The target is a CHASE domain-containing protein.

Target sequence: MQNWAIAIPWLLSILTIAVGGWQFWLKVDQANKEPFLRKQLELAFEASEVAAQLATTTDPETWEEARQGFWKLYWGPLAIVEDRDVEAAMVRFSKVIPDEPAAQITLPVDKLRVPSLELAHATRDLILESWNVKLAPLEGMGK

Starting nanobody, numbered sequentially along the chain: QVQLVESGGGLVQPGRSLRLSCAASGYDVSFGRTAWYRQAPGKQRELVASILTPSIIKYADSVKGRFTISRDNGKNTVYLQMNSLKPEDTAVYYCNVNASSYWGQGTQVTVSS

Structure prediction before any mutation:
Amino acid sequence: MQNWAIAIPWLLSILTIAVGGWQFWLKVDQANKEPFLRKQLELAFEASEVAAQLATTTDPETWEEARQGFWKLYWGPLAIVEDRDVEAAMVRFSKVIPDEPAAQITLPVDKLRVPSLELAHATRDLILESWNVKLAPLEGMGK
Amino acid sequence: QVQLVESGGGLVQPGRSLRLSCAASGYDVSFGRTAWYRQAPGKQRELVASILTPSIIKYADSVKGRFTISRDNGKNTVYLQMNSLKPEDTAVYYCNVNASSYWGQGTQVTVSS
């Protein structure tokens, strides 16, 4: 009997274990990153919502709460997960936010519109890079 | 047109719980601030709780730790869970949204032994 016939089952078994171990390791690696990526998306959408409220709301109570919420994100959890472009957009937006109480300013604060859109675009790009997702269908390409 | 329907009020003993609901139509609760206010007889209307986003929630100091505001975007409804109720929580509770000055008719909460 050929020694080769005994070796083939062992080689196939080793290969199967190696492929299974590699596939398991890939799934574990993805599972370890998923909680961070999910949190990153949640915070990025929340930052866009808050900035949009600051730029568009006519309700003074909403404006004050959105301003406080923006600063909580700015100094807190979004700073942990944001990239350089989102950080720069957040800084530019923060410089345009009025310091006066909502009762002393005209709502909506129109000068926040463009920085709000810039922040939304930066957060979209962060999401795309983090999730490897294309938004072409949402932009009217390839529906 | 925005419509707000409050429900869930009633008479309860101190230390018990109630859950208020604010069902909205003509307004998407996921895209703005929704708040609960209350007004006791002879007092001014005061903010109880508000929710702008799931992580941006505000409570009055008198209800912190006892009341929880939440929303269900699928039902377009905002809830106020009121635990450990006290007689001083007796009031008419109103739901309000930031897109209009619309107030519902309110729901009476009475806490009495």

All structures and outcomes here are computed predictions about the binding interface, not measurements.

## Trial 1: Positions 33, 53, 98

Would you expect R33K+T53L+N98A to loosen the binder's hold?

Result: Yes, the predicted hold is far looser than the starting design's, so that design remains the template, our running best. Binder R33 forms salt bridges with target E61 and E65, T53 hydrogen-bonds to target E46, and N98 rests against target D59. Lysine keeps the charge but lacks arginine's forked tip, and leucine has no hydroxyl. The variant cannot be placed reliably, so its new contacts are unknown.

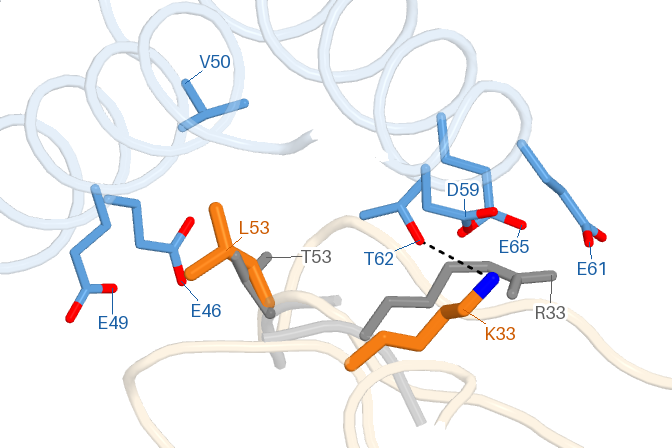
R33K and T53L near target E46, E61 and E65, with old side chains gray, new ones orange and target residues blue. Here and below, any dashes link polar atoms that lie close in one sampled model; the description keeps to bonds found in a majority of the models.

## Trial 2: Positions 30, 31, 32

What does S30Y+F31T+G32A do to the modelled strength of the complex?

Result: It greatly weakens the predicted complex, leaving no dependable binding position. In the template, S30 only grazes target E49, while F31 and G32 brush target Q53. Such light contacts do not explain the loss.

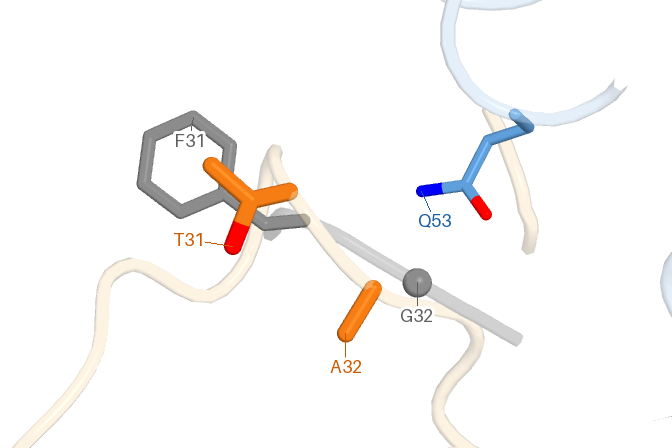
F31T and G32A beside target Q53.

## Trial 3: Positions 33, 52, 53

Can R33L+L52F+T53A be regarded as beneficial?

Result: No, it is predicted to be very detrimental. Leucine cannot make R33's salt bridges, and alanine lacks the hydroxyl that T53 offers target E46. Phenylalanine adds bulk where L52 meets target Q53 and A66. Any of these could explain why no convincing complex emerges.

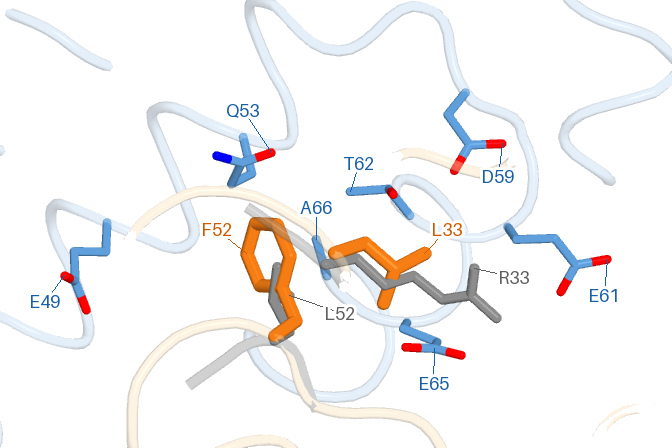
R33L and L52F overlaid on the template's pose, near target Q53, E61, E65 and A66.

## Trial 4: Positions 33, 52, 53 again

What does R33Q+L52M+T53N do to predicted binding?

Result: It sharply weakens predicted binding, and the new contacts are unresolved. Glutamine and asparagine can donate hydrogen bonds, and methionine stays hydrophobic. Glutamine is neutral, however, so the missing charge opposite target E61 and E65 is one plausible cause.

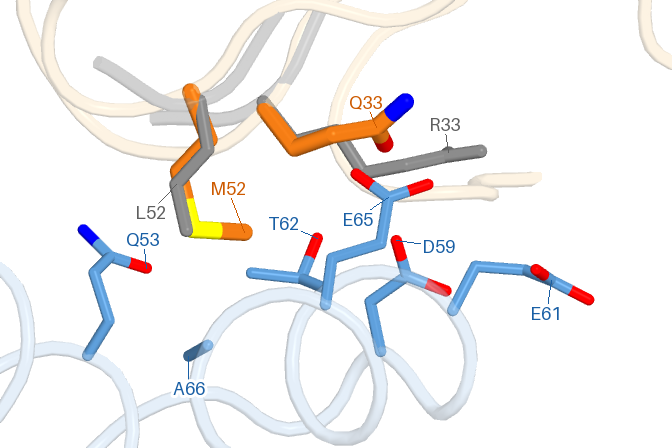
L52M and R33Q overlaid on the template's pose, near target E61, E65 and A66.

## Trial 5: Positions 31, 52, 54

What's your call on F31I+L52P+P54G: keep, cut or indifferent?

Result: Cut; predicted binding is much worse. Binder F31 and P54 only skim the target, whereas L52 sits against target Q53 and A66. Adding one proline and replacing another with flexible glycine may reshape the binder's CDR2 loop, though there is no reliable structure to check.

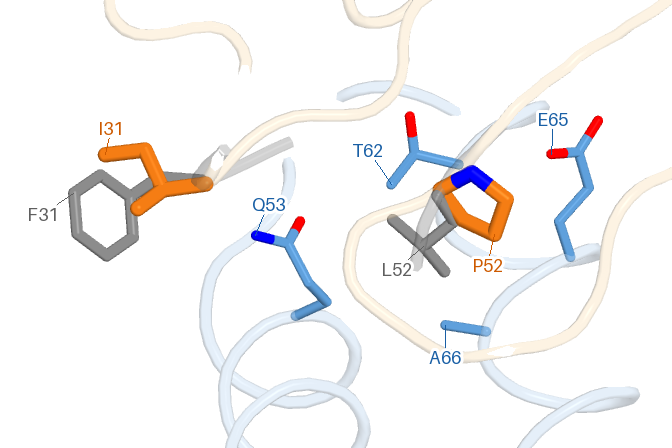
L52P and F31I overlaid on the template's pose, near target Q53 and A66.

## Trial 6: Positions 31, 56, 100

Would you expect F31S+I56V+S100K to loosen the hold?

Result: No, it tightens the predicted hold and becomes the template. Where F31 brushed target Q53, S31 makes a backbone hydrogen bond to it, perhaps because a small side chain allows a closer approach. Binder V56 lies against target G69, as isoleucine did. Like the serine before it, K100 has no lasting target contact here.

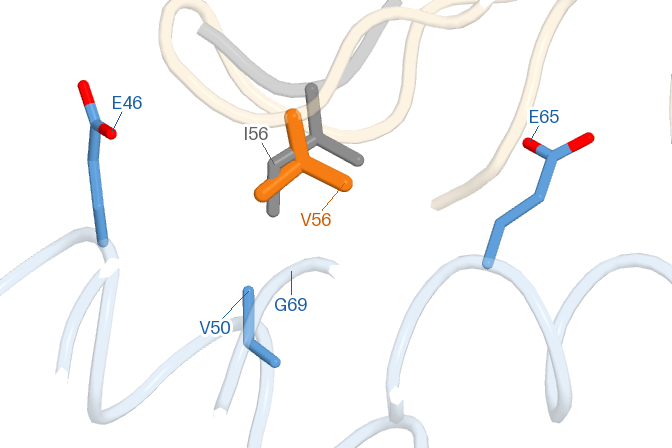
I56V beside target V50, E65 and G69.

## Trial 7: Positions 30, 50, 55

What does S30M+S50G+S55Q do to the modelled strength of the complex?

Result: The predicted complex is far weaker, with no clear arrangement. Binder S30 hardly meets the target, but S50 hydrogen-bonds to target E65. S55 hydrogen-bonds to target E46, with backbone bonds to target E46 and K72 as well. Short hydroxyl side chains probably suit these glutamates; glycine offers no side chain, and glutamine may overreach.

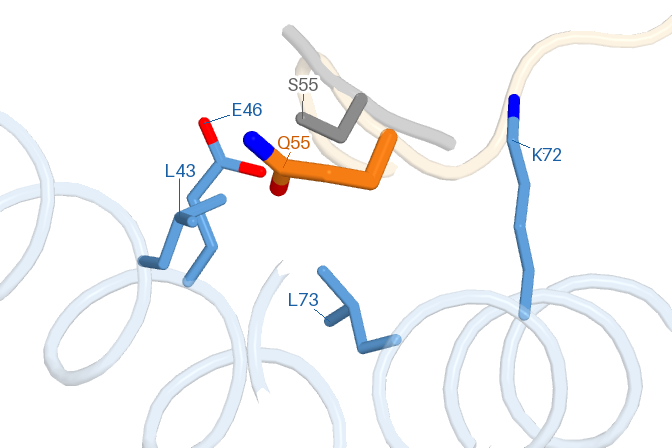
S55Q overlaid on the template's pose, near target E46 and K72.

## Trial 8: Positions 33, 50, 98

Is R33N+S50Y+N98G likely to help the binder engage the target?

Result: No, predicted engagement suffers badly, and the binder's placement is uncertain. Asparagine removes R33's charge and tyrosine puts a large ring in place of S50, so both may disrupt bonds to target E65. Binder N98 has only a glancing contact with target D59 to lose.

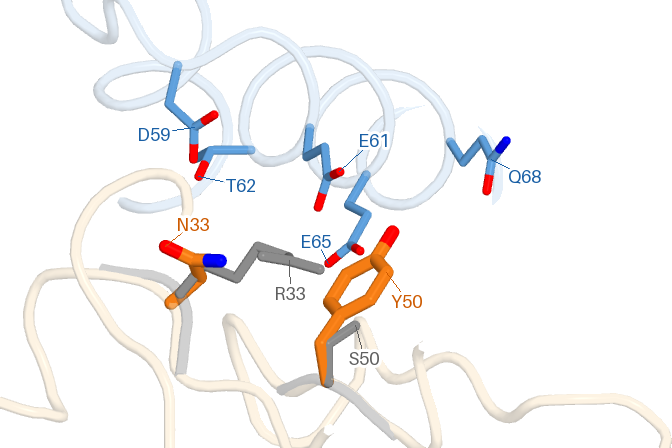
R33N and S50Y overlaid on the template's pose, near target E61 and E65.

## Trial 9: Positions 31, 99, 101

What does S31G+A99S+S101D do to predicted binding?

Result: It strengthens predicted binding, giving a new template. Binder A99 simply rested against target D59, while S99 hydrogen-bonds to it, a plausible source of the gain. G31 keeps the backbone bond to target Q53, which needs no binder side chain. Neither S101 nor D101 contacts the target consistently.

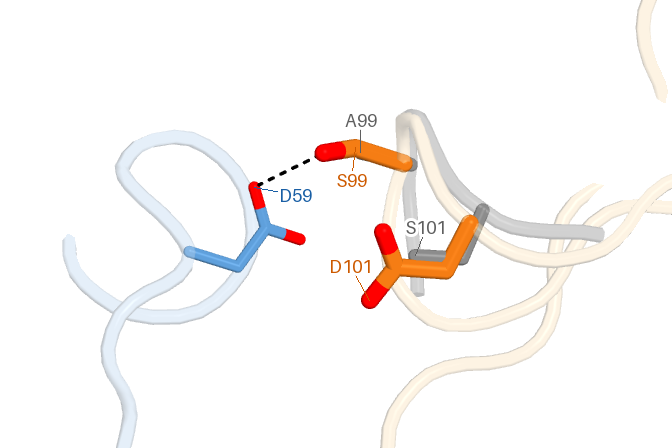
A99S and S101D with target D59.

## Trial 10: Positions 54, 56, 98

Keep, cut or indifferent on P54I+V56L+N98E?

Result: Cut; predicted binding falls steeply, leaving no trustworthy new contacts. In the template, P54 leans on target E46 and V56 on target G69, where larger side chains may fit poorly. Binder E98 also brings a negative charge near target D59, which could repel it.

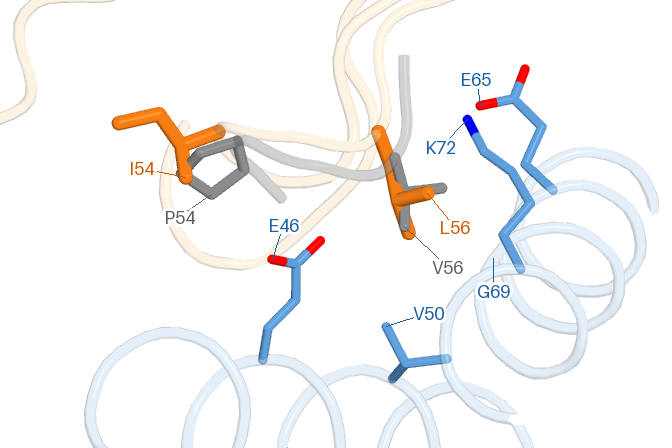
V56L and P54I near target E46 and G69.

## Trial 11: Positions 54, 99, 101

Would you expect P54I+S99A+D101N to loosen the hold?

Result: Yes, the predicted hold loosens. Binder I54 keeps proline's contact with target E46, T53 gains one with target E49, and position 101 still has no steady partner. But A99 loses the hydrogen bond to target D59 and barely reaches it. Together with trial 9, this suggests that serine's hydroxyl matters, although neither trial isolates it.

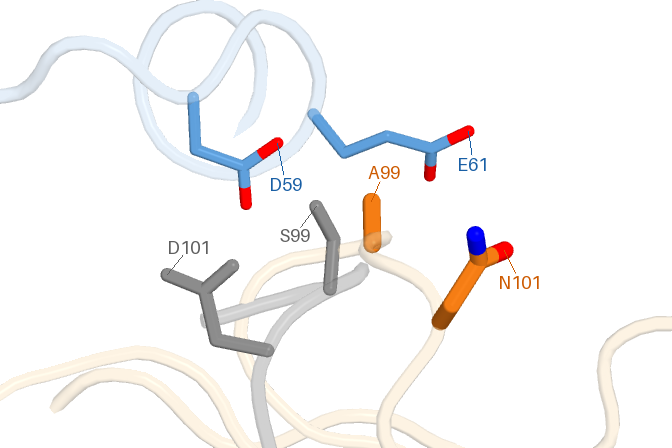
S99A and D101N with target D59 and E61.

## Trial 12: Positions 32, 50, 53

What does G32H+S50R+T53N do to the modelled strength of the complex?

Result: It severely weakens the predicted complex, and no settled pose appears. The changes replace the binder hydroxyls facing target E65 and E46 and add bulk near target Q53. Arginine complements a glutamate's charge, but it may be too large for S50's place.

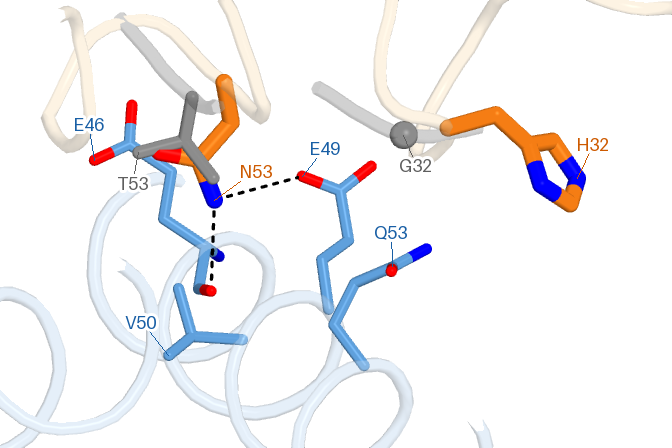
T53N and G32H near target E46 and Q53.

## Trial 13: Positions 34, 52, 58

Can T34S+L52I+K58N be regarded as beneficial?

Result: Yes, it improves predicted engagement and becomes the template. Binder L52 lay against target Q53 and A66; I52, which branches nearer the backbone, meets target E65 and A66. N58 keeps lysine's contact with target E65, and position 34 has no steady contact before or after.

Elsewhere, binder T53 gains contact with target E49, S99 hydrogen-bonds to target T62, and K100 reaches target D59. The binder may have resettled, though no single change can take the credit.

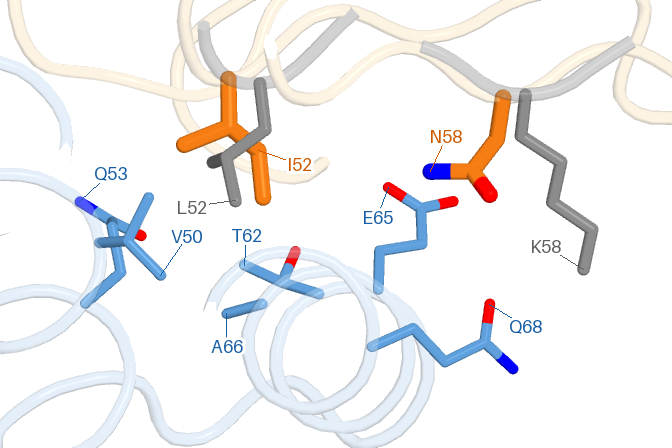
L52I and K58N near target Q53, E65 and A66.

## Trial 14: Positions 31, 50, 56

What does G31Y+S50Y+V56H do to predicted binding?

Result: Predicted binding is much weaker. Rings replace small binder residues at the backbone bond to target Q53, the hydrogen bond to target E65 and the contact with target G69. Crowding is a reasonable guess, but the modelled complex is too uncertain to show it.

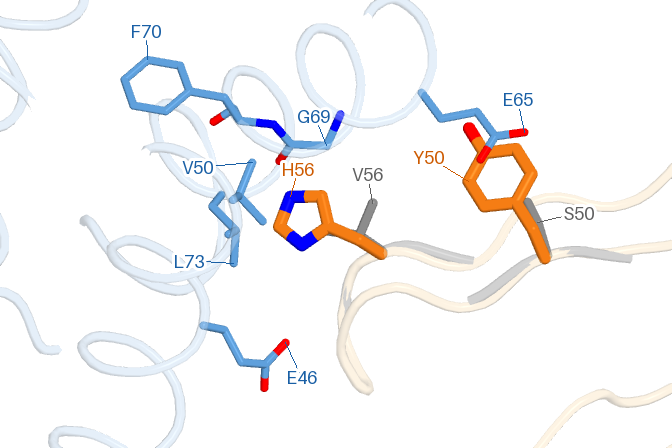
V56H and S50Y overlaid on the template's pose, near target E65 and G69.

## Trial 15: Positions 31, 50, 52

What's your call on G31I+S50G+I52L: keep, cut or indifferent?

Result: Cut; predicted binding drops heavily, with no reliable placement. Earlier templates accommodate L52, so suspicion falls on the other changes. G50 lacks the hydroxyl that bonds to target E65, and branched I31 may hinder the backbone's approach to target Q53.

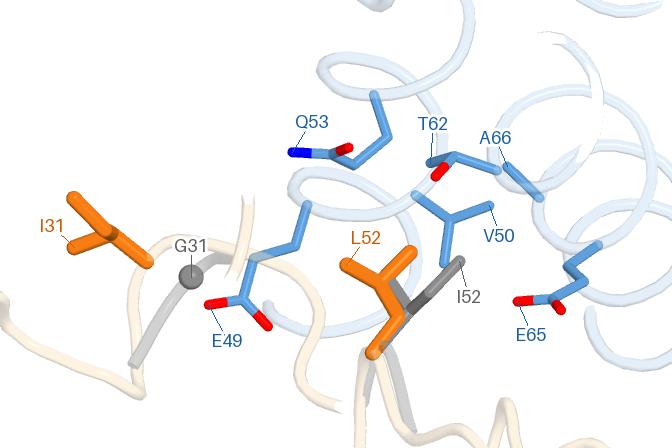
I52L and G31I overlaid on the template's pose, near target Q53, E65 and A66.

## Trial 16: Positions 50, 54, 99

Would you expect S50I+P54I+S99P to loosen the hold?

Result: Yes, the predicted hold loosens greatly, and the new contacts are unclear. Binder I54 still meets target E46 in trial 11, so the lost serines are likelier causes. Isoleucine cannot replace S50's hydrogen bond to target E65, and proline cannot donate one to target T62 in place of S99.

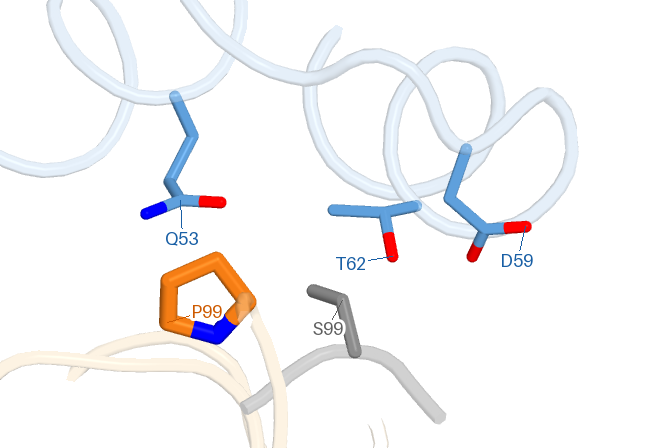
S99P overlaid on the template's pose, near target D59 and T62.

## What the predictions favor

The best design comes from trial 13 and carries F31G+T34S+L52I+I56V+K58N+A99S+S100K+S101D. It is predicted to bind far better than the start, with moderate confidence in its interface.

Final sequence: QVQLVESGGGLVQPGRSLRLSCAASGYDVSGGRSAWYRQAPGKQRELVASIITPSVINYADSVKGRFTISRDNGKNTVYLQMNSLKPEDTAVYYCNVNSKDYWGQGTQVTVSS

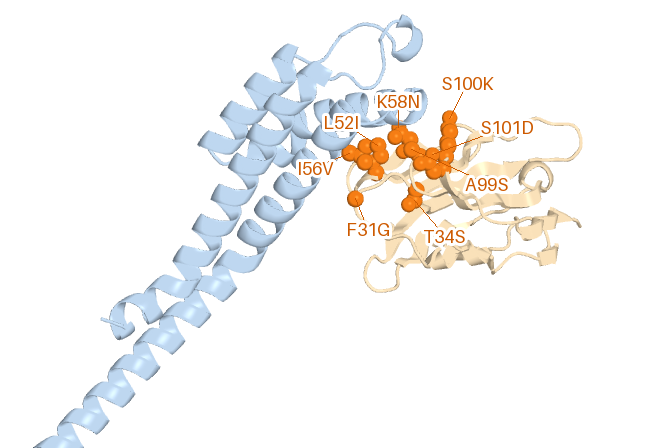
The whole final complex, with the target pale blue, the binder pale orange and side chains that differ from the start as orange spheres.

Against this acidic, mostly helical surface, the predictions favor well-placed positive charges and short hydrogen-bond donors. Binder R33 forms salt bridges with target E61 and E65, and K100 with target D59 and E61. Binder S50 bonds to target E65, T53 and S55 to target E46, and S99 to target T62. The binder's framework Y37 also bonds to target E61.

Around these, the predictions favor compact binder residues: glycine or serine at 31 for the backbone bond to target Q53, I52 against target E65 and A66, P54 against target E46, and V56 against target G69.

They argue against adding bulky rings at these close contacts and, above all, against replacing binder R33, S50 or T53. Every variant that replaces one of those three fares far worse, although always alongside other changes.